# A helical minibinder against a DUF6869 protein

A tryptophan, flanked by glycine and aspartate, sat near the end of the target, a DUF6869 domain-containing protein from Gammaproteobacteria. It belonged to a site that combined helices bearing acidic side chains with a loop rich in hydrophobic ones.

Target sequence: MTEIELETIAHDFIKENEQPFDYELNQLPALDESPYSWADDLILSLTVRAPDQLWDIILTILHKDPPISVLAVLAAGPLEDYLATNNEEFIVNVENRAKEDPKFASLLAGVWQNRMTDETWARVQKVWDRSGWDGIPNE

Starting sequence of the 66-residue minibinder: SFAERAAELKAEDFEQLQIIEDYMEEAARKNGGGPMTQAQSREHLKLYGKLNALALNYQFYLDLAQ

All structures and binding effects here were computed, and only experiments could confirm them. Each mutant was compared with the baseline, the best design up to that point.

## Leu56 to Ile

On a first assessment, Leu56 to Ile, in the binder's second helix, seemed to help predicted binding. The starting design could not be placed reliably on the target, whereas the mutant settled with Ile56 against target Asp40. Because the two side chains are isomers, shape probably mattered more than size. The mutant became the baseline.

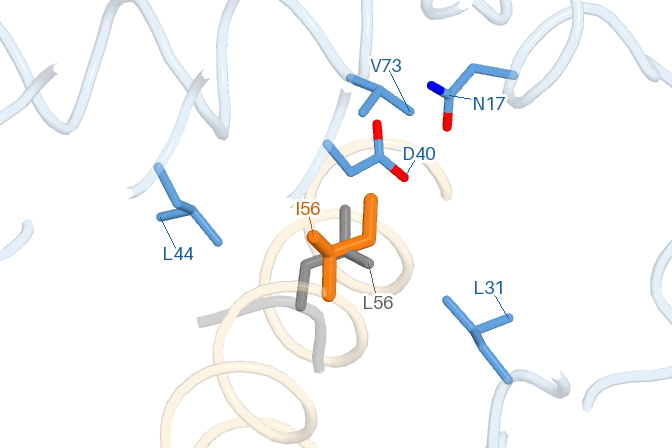
Leu56 to Ile, with the old side chain in gray, the new in orange, and target residues including Leu31, Asp40 and Leu44 in blue. These views use one predicted model apiece and draw its polar contacts as dashes; some don't hold up in repeat predictions, and the text doesn't count them.

## Ile56 to Tyr

With Ile56 to Tyr, the binder ranked below the baseline in predicted binding. Isoleucine had rested on target Asp40, but the mutant had no dependable binding mode, perhaps because the phenol ring was too bulky for that space. Ile56 stayed.

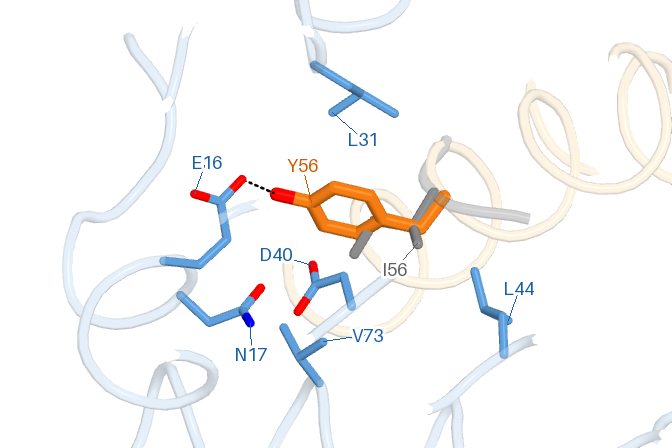
Ile56 to Tyr, near target Leu31, Asp40 and Leu44.

## Lys46 to Thr

Computationally, the binder carrying Lys46 to Thr in the second helix bound less favorably than the baseline. Lysine had hydrogen-bonded to the backbone of target Ala109 and lain against Gly110, Trp112 and Trp133. The mutant's placement was uncertain, and threonine presumably lacked the reach to replace those interactions. Lys46 was retained.

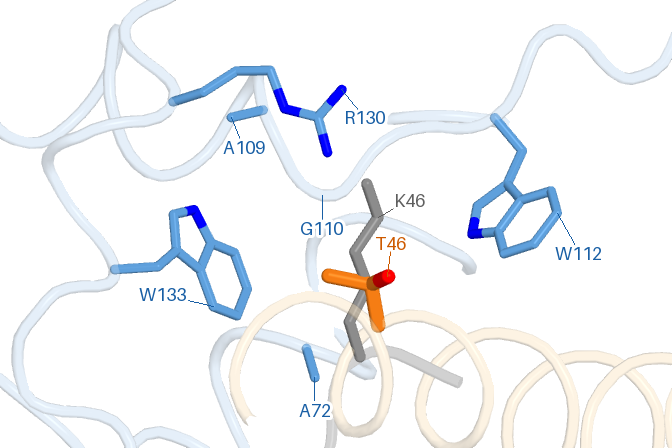
Lys46 to Thr, with target Ala109, Gly110, Trp112 and Trp133.

## Phe14 to Leu, Arg42 to Asn and Asn52 to Arg

The mutant combining Phe14 to Leu, Arg42 to Asn and Asn52 to Arg was predicted to bind better. In the second helix, Asn52 had simply leaned on target Val73. Arginine kept that contact, reached target Pro29, hydrogen-bonded to Asn17 and the Glu16 backbone, and formed a salt bridge with Glu16.

Binder position 42 still touched target Trp133 but lost a hydrogen bond to its backbone, while position 14, in the first helix, made no lasting contact before or after. Arg52 was a plausible source of the gain, although this mutant did not isolate it. All three edits were carried forward.

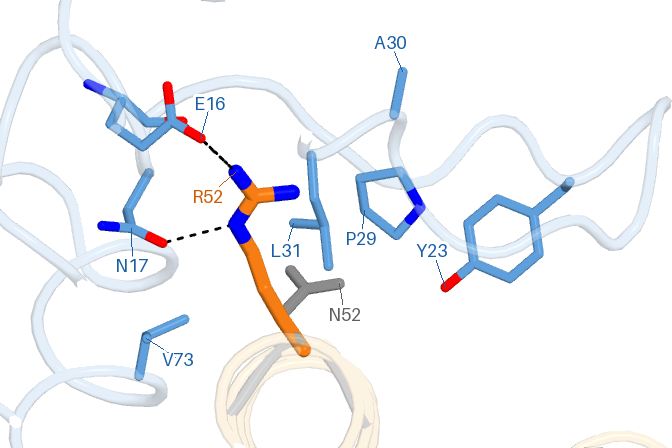
Asn52 to Arg, with target Glu16, Asn17, Pro29 and Val73.

## Arg52 to Gly

Once Arg52 to Gly was made, modelled recognition of the target deteriorated. Glycine kept none of the contacts with target Glu16, Asn17, Pro29 and Val73. This supported a role for the arginine side chain, though glycine may also have loosened the helix. Arg52 stayed.

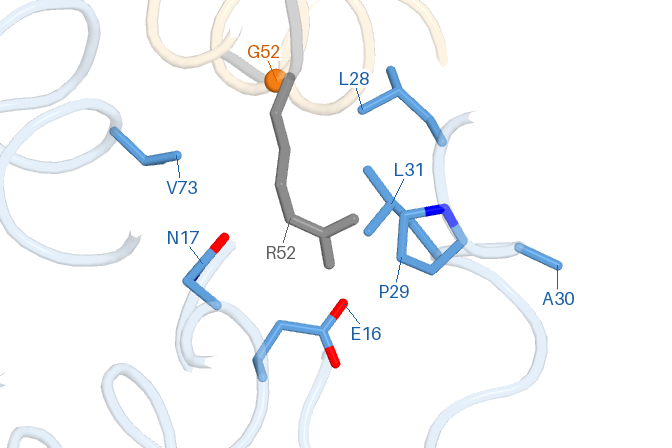
Arg52 to Gly, near target Glu16, Asn17, Pro29 and Val73.

## Gly49 to Thr

Calculations indicated that Gly49 to Thr, in the second helix, strongly disfavored complex formation. Glycine had only grazed target Ala72, Val73 and Ala76, and with threonine no convincing arrangement emerged. The helices probably approached too closely here to admit a branched side chain, so a residue with little contact could still matter. Gly49 was kept.

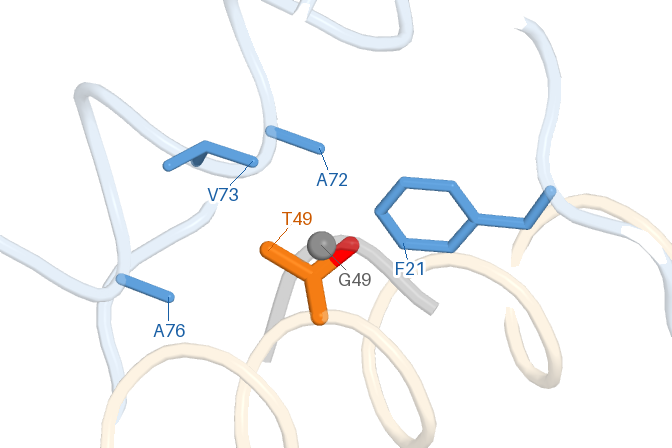
Gly49 to Thr, with target Ala72, Val73 and Ala76.

## Asp13 to Ile

Asp13 to Ile, in the first helix, appeared to help computed binding. Aspartate had lain against target Leu28, and isoleucine covered Pro29 as well. A hydrocarbon likely suited this nonpolar loop better than a carboxylate, which is costly to strip of water.

Binder Leu17 and Ile20 also gained contact with target Tyr23, and binder Glu21 with target Leu25. Meanwhile, binder His44 left target Tyr23, and Arg52 lost its salt bridge to target Glu16. The edit was carried forward.

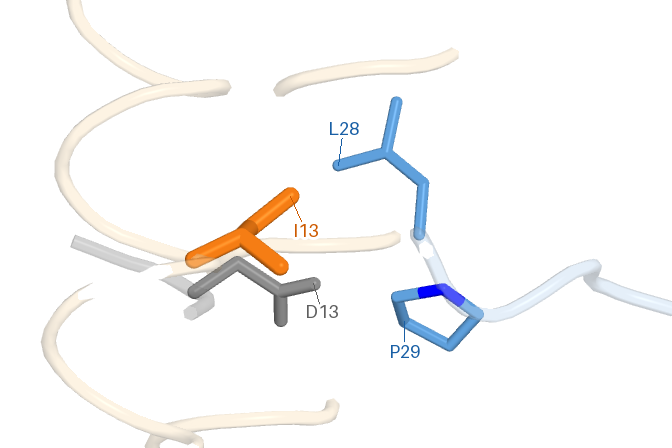
Asp13 to Ile, beside target Leu28 and Pro29.

## Leu17 to Ser

With Leu17 to Ser in the first helix, the binder ranked alongside the baseline in predicted binding. Packing against target Tyr23 gave way to glancing contact with Tyr23 and Leu25, while binder Leu14 met target Asn26. The leucine's contribution was apparently modest or replaceable. The baseline was unchanged.

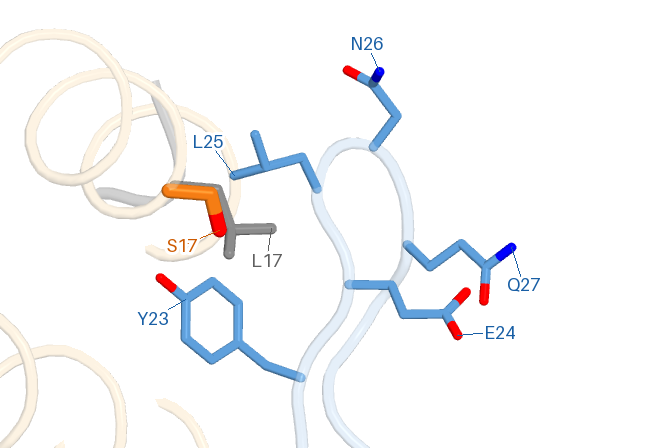
Leu17 to Ser, with target Tyr23, Leu25 and Asn26.

## Asn57 to Lys

Computationally, the binder carrying Asn57 to Lys in the second helix bound more favorably than the baseline. Lysine preserved the contact with target Leu44 and added a salt bridge to Asp81. Its hydrocarbon stem and charged tip seemed well matched to a leucine beside an acid. Elsewhere, binder His44 gained a hydrogen bond to target Tyr23. Lys57 joined the baseline.

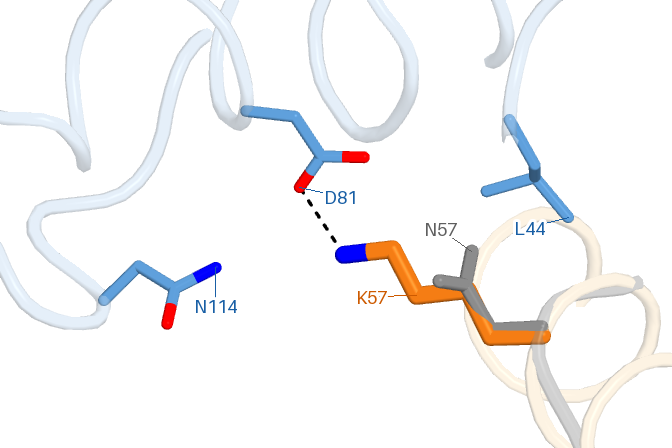
Asn57 to Lys, with target Leu44, Asp81 and Asn114.

## Leu51 to Gly, Arg52 to Leu and Phe60 to Trp

The mutant with Leu51 to Gly, Arg52 to Leu and Phe60 to Trp, all in the second helix, was predicted to bind worse. Gly51 gave up packing against target Phe21, Tyr23 and Pro29. Leu52 made nonpolar contacts but could not reproduce arginine's hydrogen bonds to target Glu16, Asn17 and Gln19. Trp60 remained on target Asp41 and Leu44 and added Ser45. The losses plausibly outweighed the gains, but no single edit could be blamed, and none was kept.

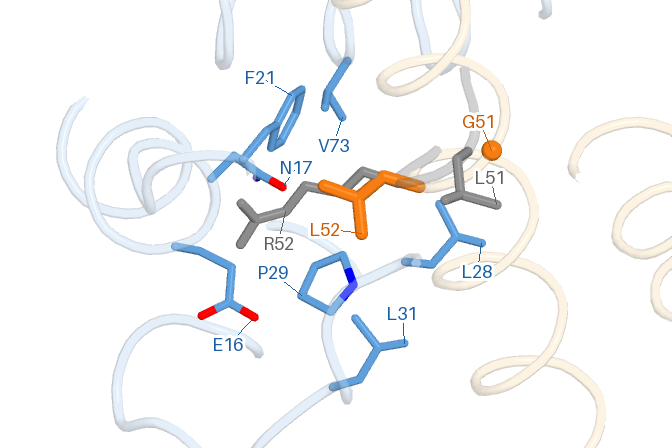
Arg52 to Leu and Leu51 to Gly, with target Glu16, Asn17, Phe21 and Pro29.

## Lys57 to Arg

After Lys57 to Arg, modelled recognition continued essentially unaltered. Arginine formed salt bridges with target Glu80 and Asp81 and hydrogen bonds to the backbone of Ala76 and Gly77. However, it left target Leu44, and binder Lys50 left target Ala76, so the polar gains may have been offset by lost packing. Lys57 stayed.

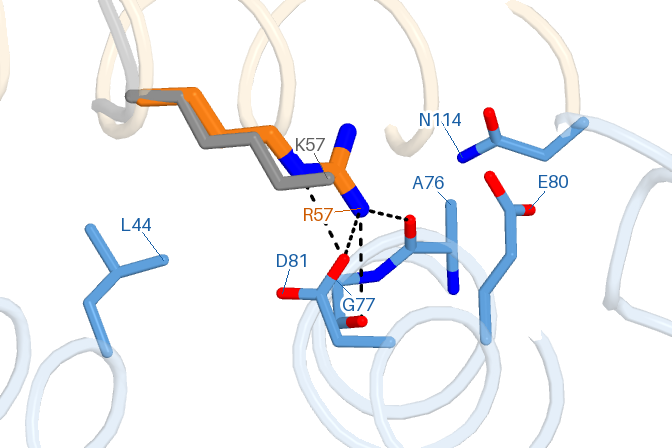
Lys57 to Arg, among target Leu44, Ala76, Gly77, Glu80 and Asp81.

## His44 to Phe, Lys46 to Gln and Phe60 to Met

Calculations indicated that His44 to Phe, Lys46 to Gln and Phe60 to Met together disfavored complex formation. Each second-helix edit gave something up. Phe44 traded a hydrogen bond to target Tyr23 for packing, Gln46 kept the bond to target Ala109 but lost Trp112, and Met60 held target Leu44 but lost Asp41. Their separate costs were unresolved, and the baseline stood.

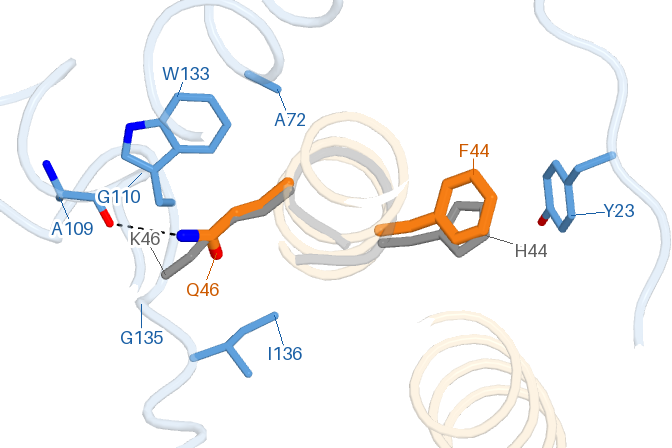
Lys46 to Gln and His44 to Phe, with target Tyr23, Ala109, Gly110 and Trp133.

## Ala39 to Lys, Glu43 to Arg and Ile56 to Asp

Ala39 to Lys, Glu43 to Arg and Ile56 to Asp, all in the second helix, seemed jointly neutral for predicted binding. Lys39 hydrogen-bonded to the backbone of target Gly135, and Arg43 replaced a like-charge encounter with target Asp134 by a salt bridge. Conversely, Asp56 abandoned packing against target Leu31 and Asp40 and put a negative charge near the latter. Opposing effects may have cancelled. These edits were not carried forward.

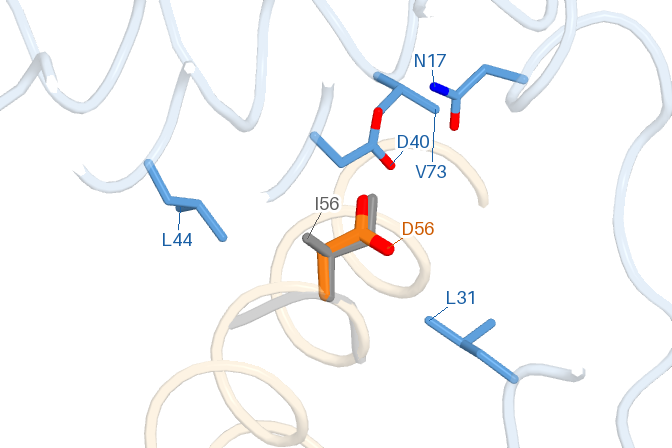
Ile56 to Asp, near target Leu31, Asp40 and Leu44.

## Lys10 to Arg

With Lys10 to Arg in the first helix, predicted binding ranked level with the baseline. Both side chains rested on target Leu28, suggesting that either long stem could serve. Lys10 remained.

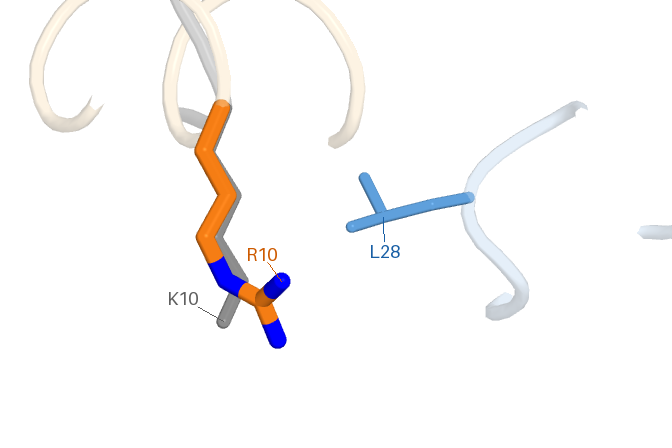
Lys10 to Arg, beside target Leu28.

## Leu45 to Ile and Tyr48 to Val

Computationally, the binder carrying Leu45 to Ile and Tyr48 to Val in the second helix bound more favorably than the baseline. Leu45 had merely brushed target Ile68, Ser69 and Ala72, whereas isoleucine packed against the first two. Val48 kept contact with target Tyr23 but lost both the packing and the backbone hydrogen bond to Phe21.

Other contacts shifted: binder Ile20 moved from target Tyr23 to Leu25, binder Ala55 moved from target Phe21 to Pro29, and binder Asn42 reached target Ile68. The pair may have let the helices seat better, and both edits were carried forward.

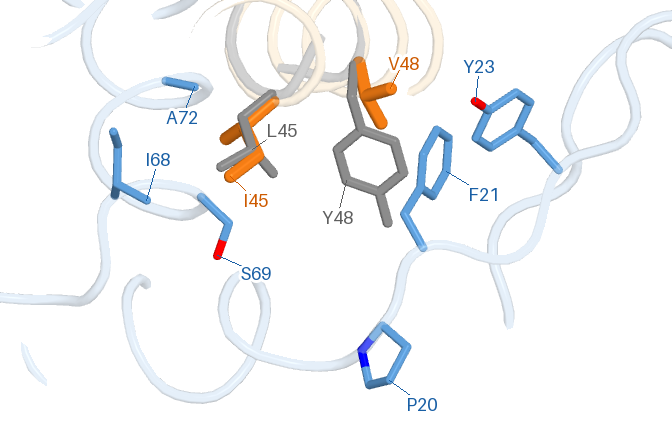
Tyr48 to Val and Leu45 to Ile, with target Phe21, Tyr23, Ile68 and Ser69.

## Glu21 to Lys

The Glu21 to Lys mutant was predicted to bind about as well as the baseline. This first-helix position lay against target Leu25 with either charge, as might be expected beside an uncharged partner. Binder Lys46 also picked up contact with target Trp112. The edit was not kept.

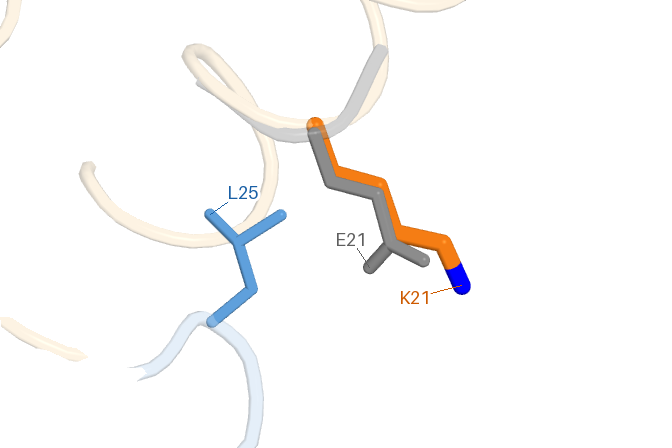
Glu21 to Lys, beside target Leu25.

## The final design

The best design was the baseline established by Leu45 to Ile and Tyr48 to Val. It also carried Ile13, Leu14, Asn42, Arg52, Ile56 and Lys57, had a confidently modelled interface, and ranked far above the start in predicted binding.

Final sequence: SFAERAAELKAEILEQLQIIEDYMEEAARKNGGGPMTQAQSNEHIKLVGKLRALAIKYQFYLDLAQ

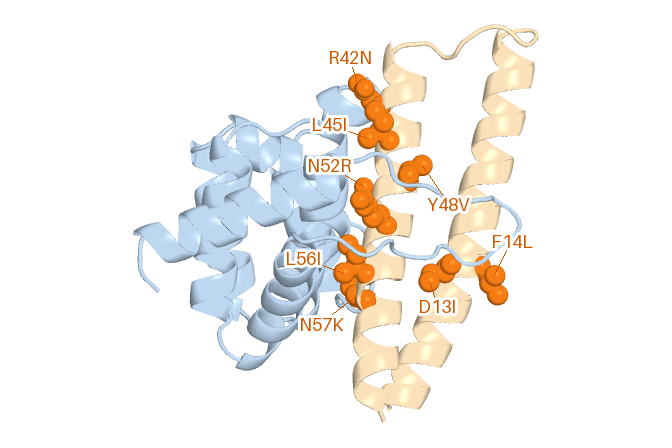
The whole final complex, with the target in pale blue, the binder in pale orange, and side chains that differ from the start as orange spheres.

## What the target wanted from a binder

The predictions favored an interface carried mainly by the binder's second helix, with long, basic side chains that combined packing and polar bonds. Lys46 reached target Ala109 and Trp133, Arg52 bonded to target Glu16, Asn17 and Gln19, and either lysine or arginine at 57 paired with target Asp81.

They also favored nonpolar side chains around these anchors: Ile13 on target Leu28 and Pro29, Ile56 on target Leu31 and Asp40, and Ile45 with Val48 as a pair. Binder Leu51 and Phe60 supplied further packing but were never varied alone. Binder positions 10, 17 and 21 tolerated the substitutions tried.

The predictions argued against tyrosine at binder position 56, threonine at 46, and removing the arginine at 52. Above all, they favored keeping glycine at 49, where the target helix appeared to leave no room for threonine.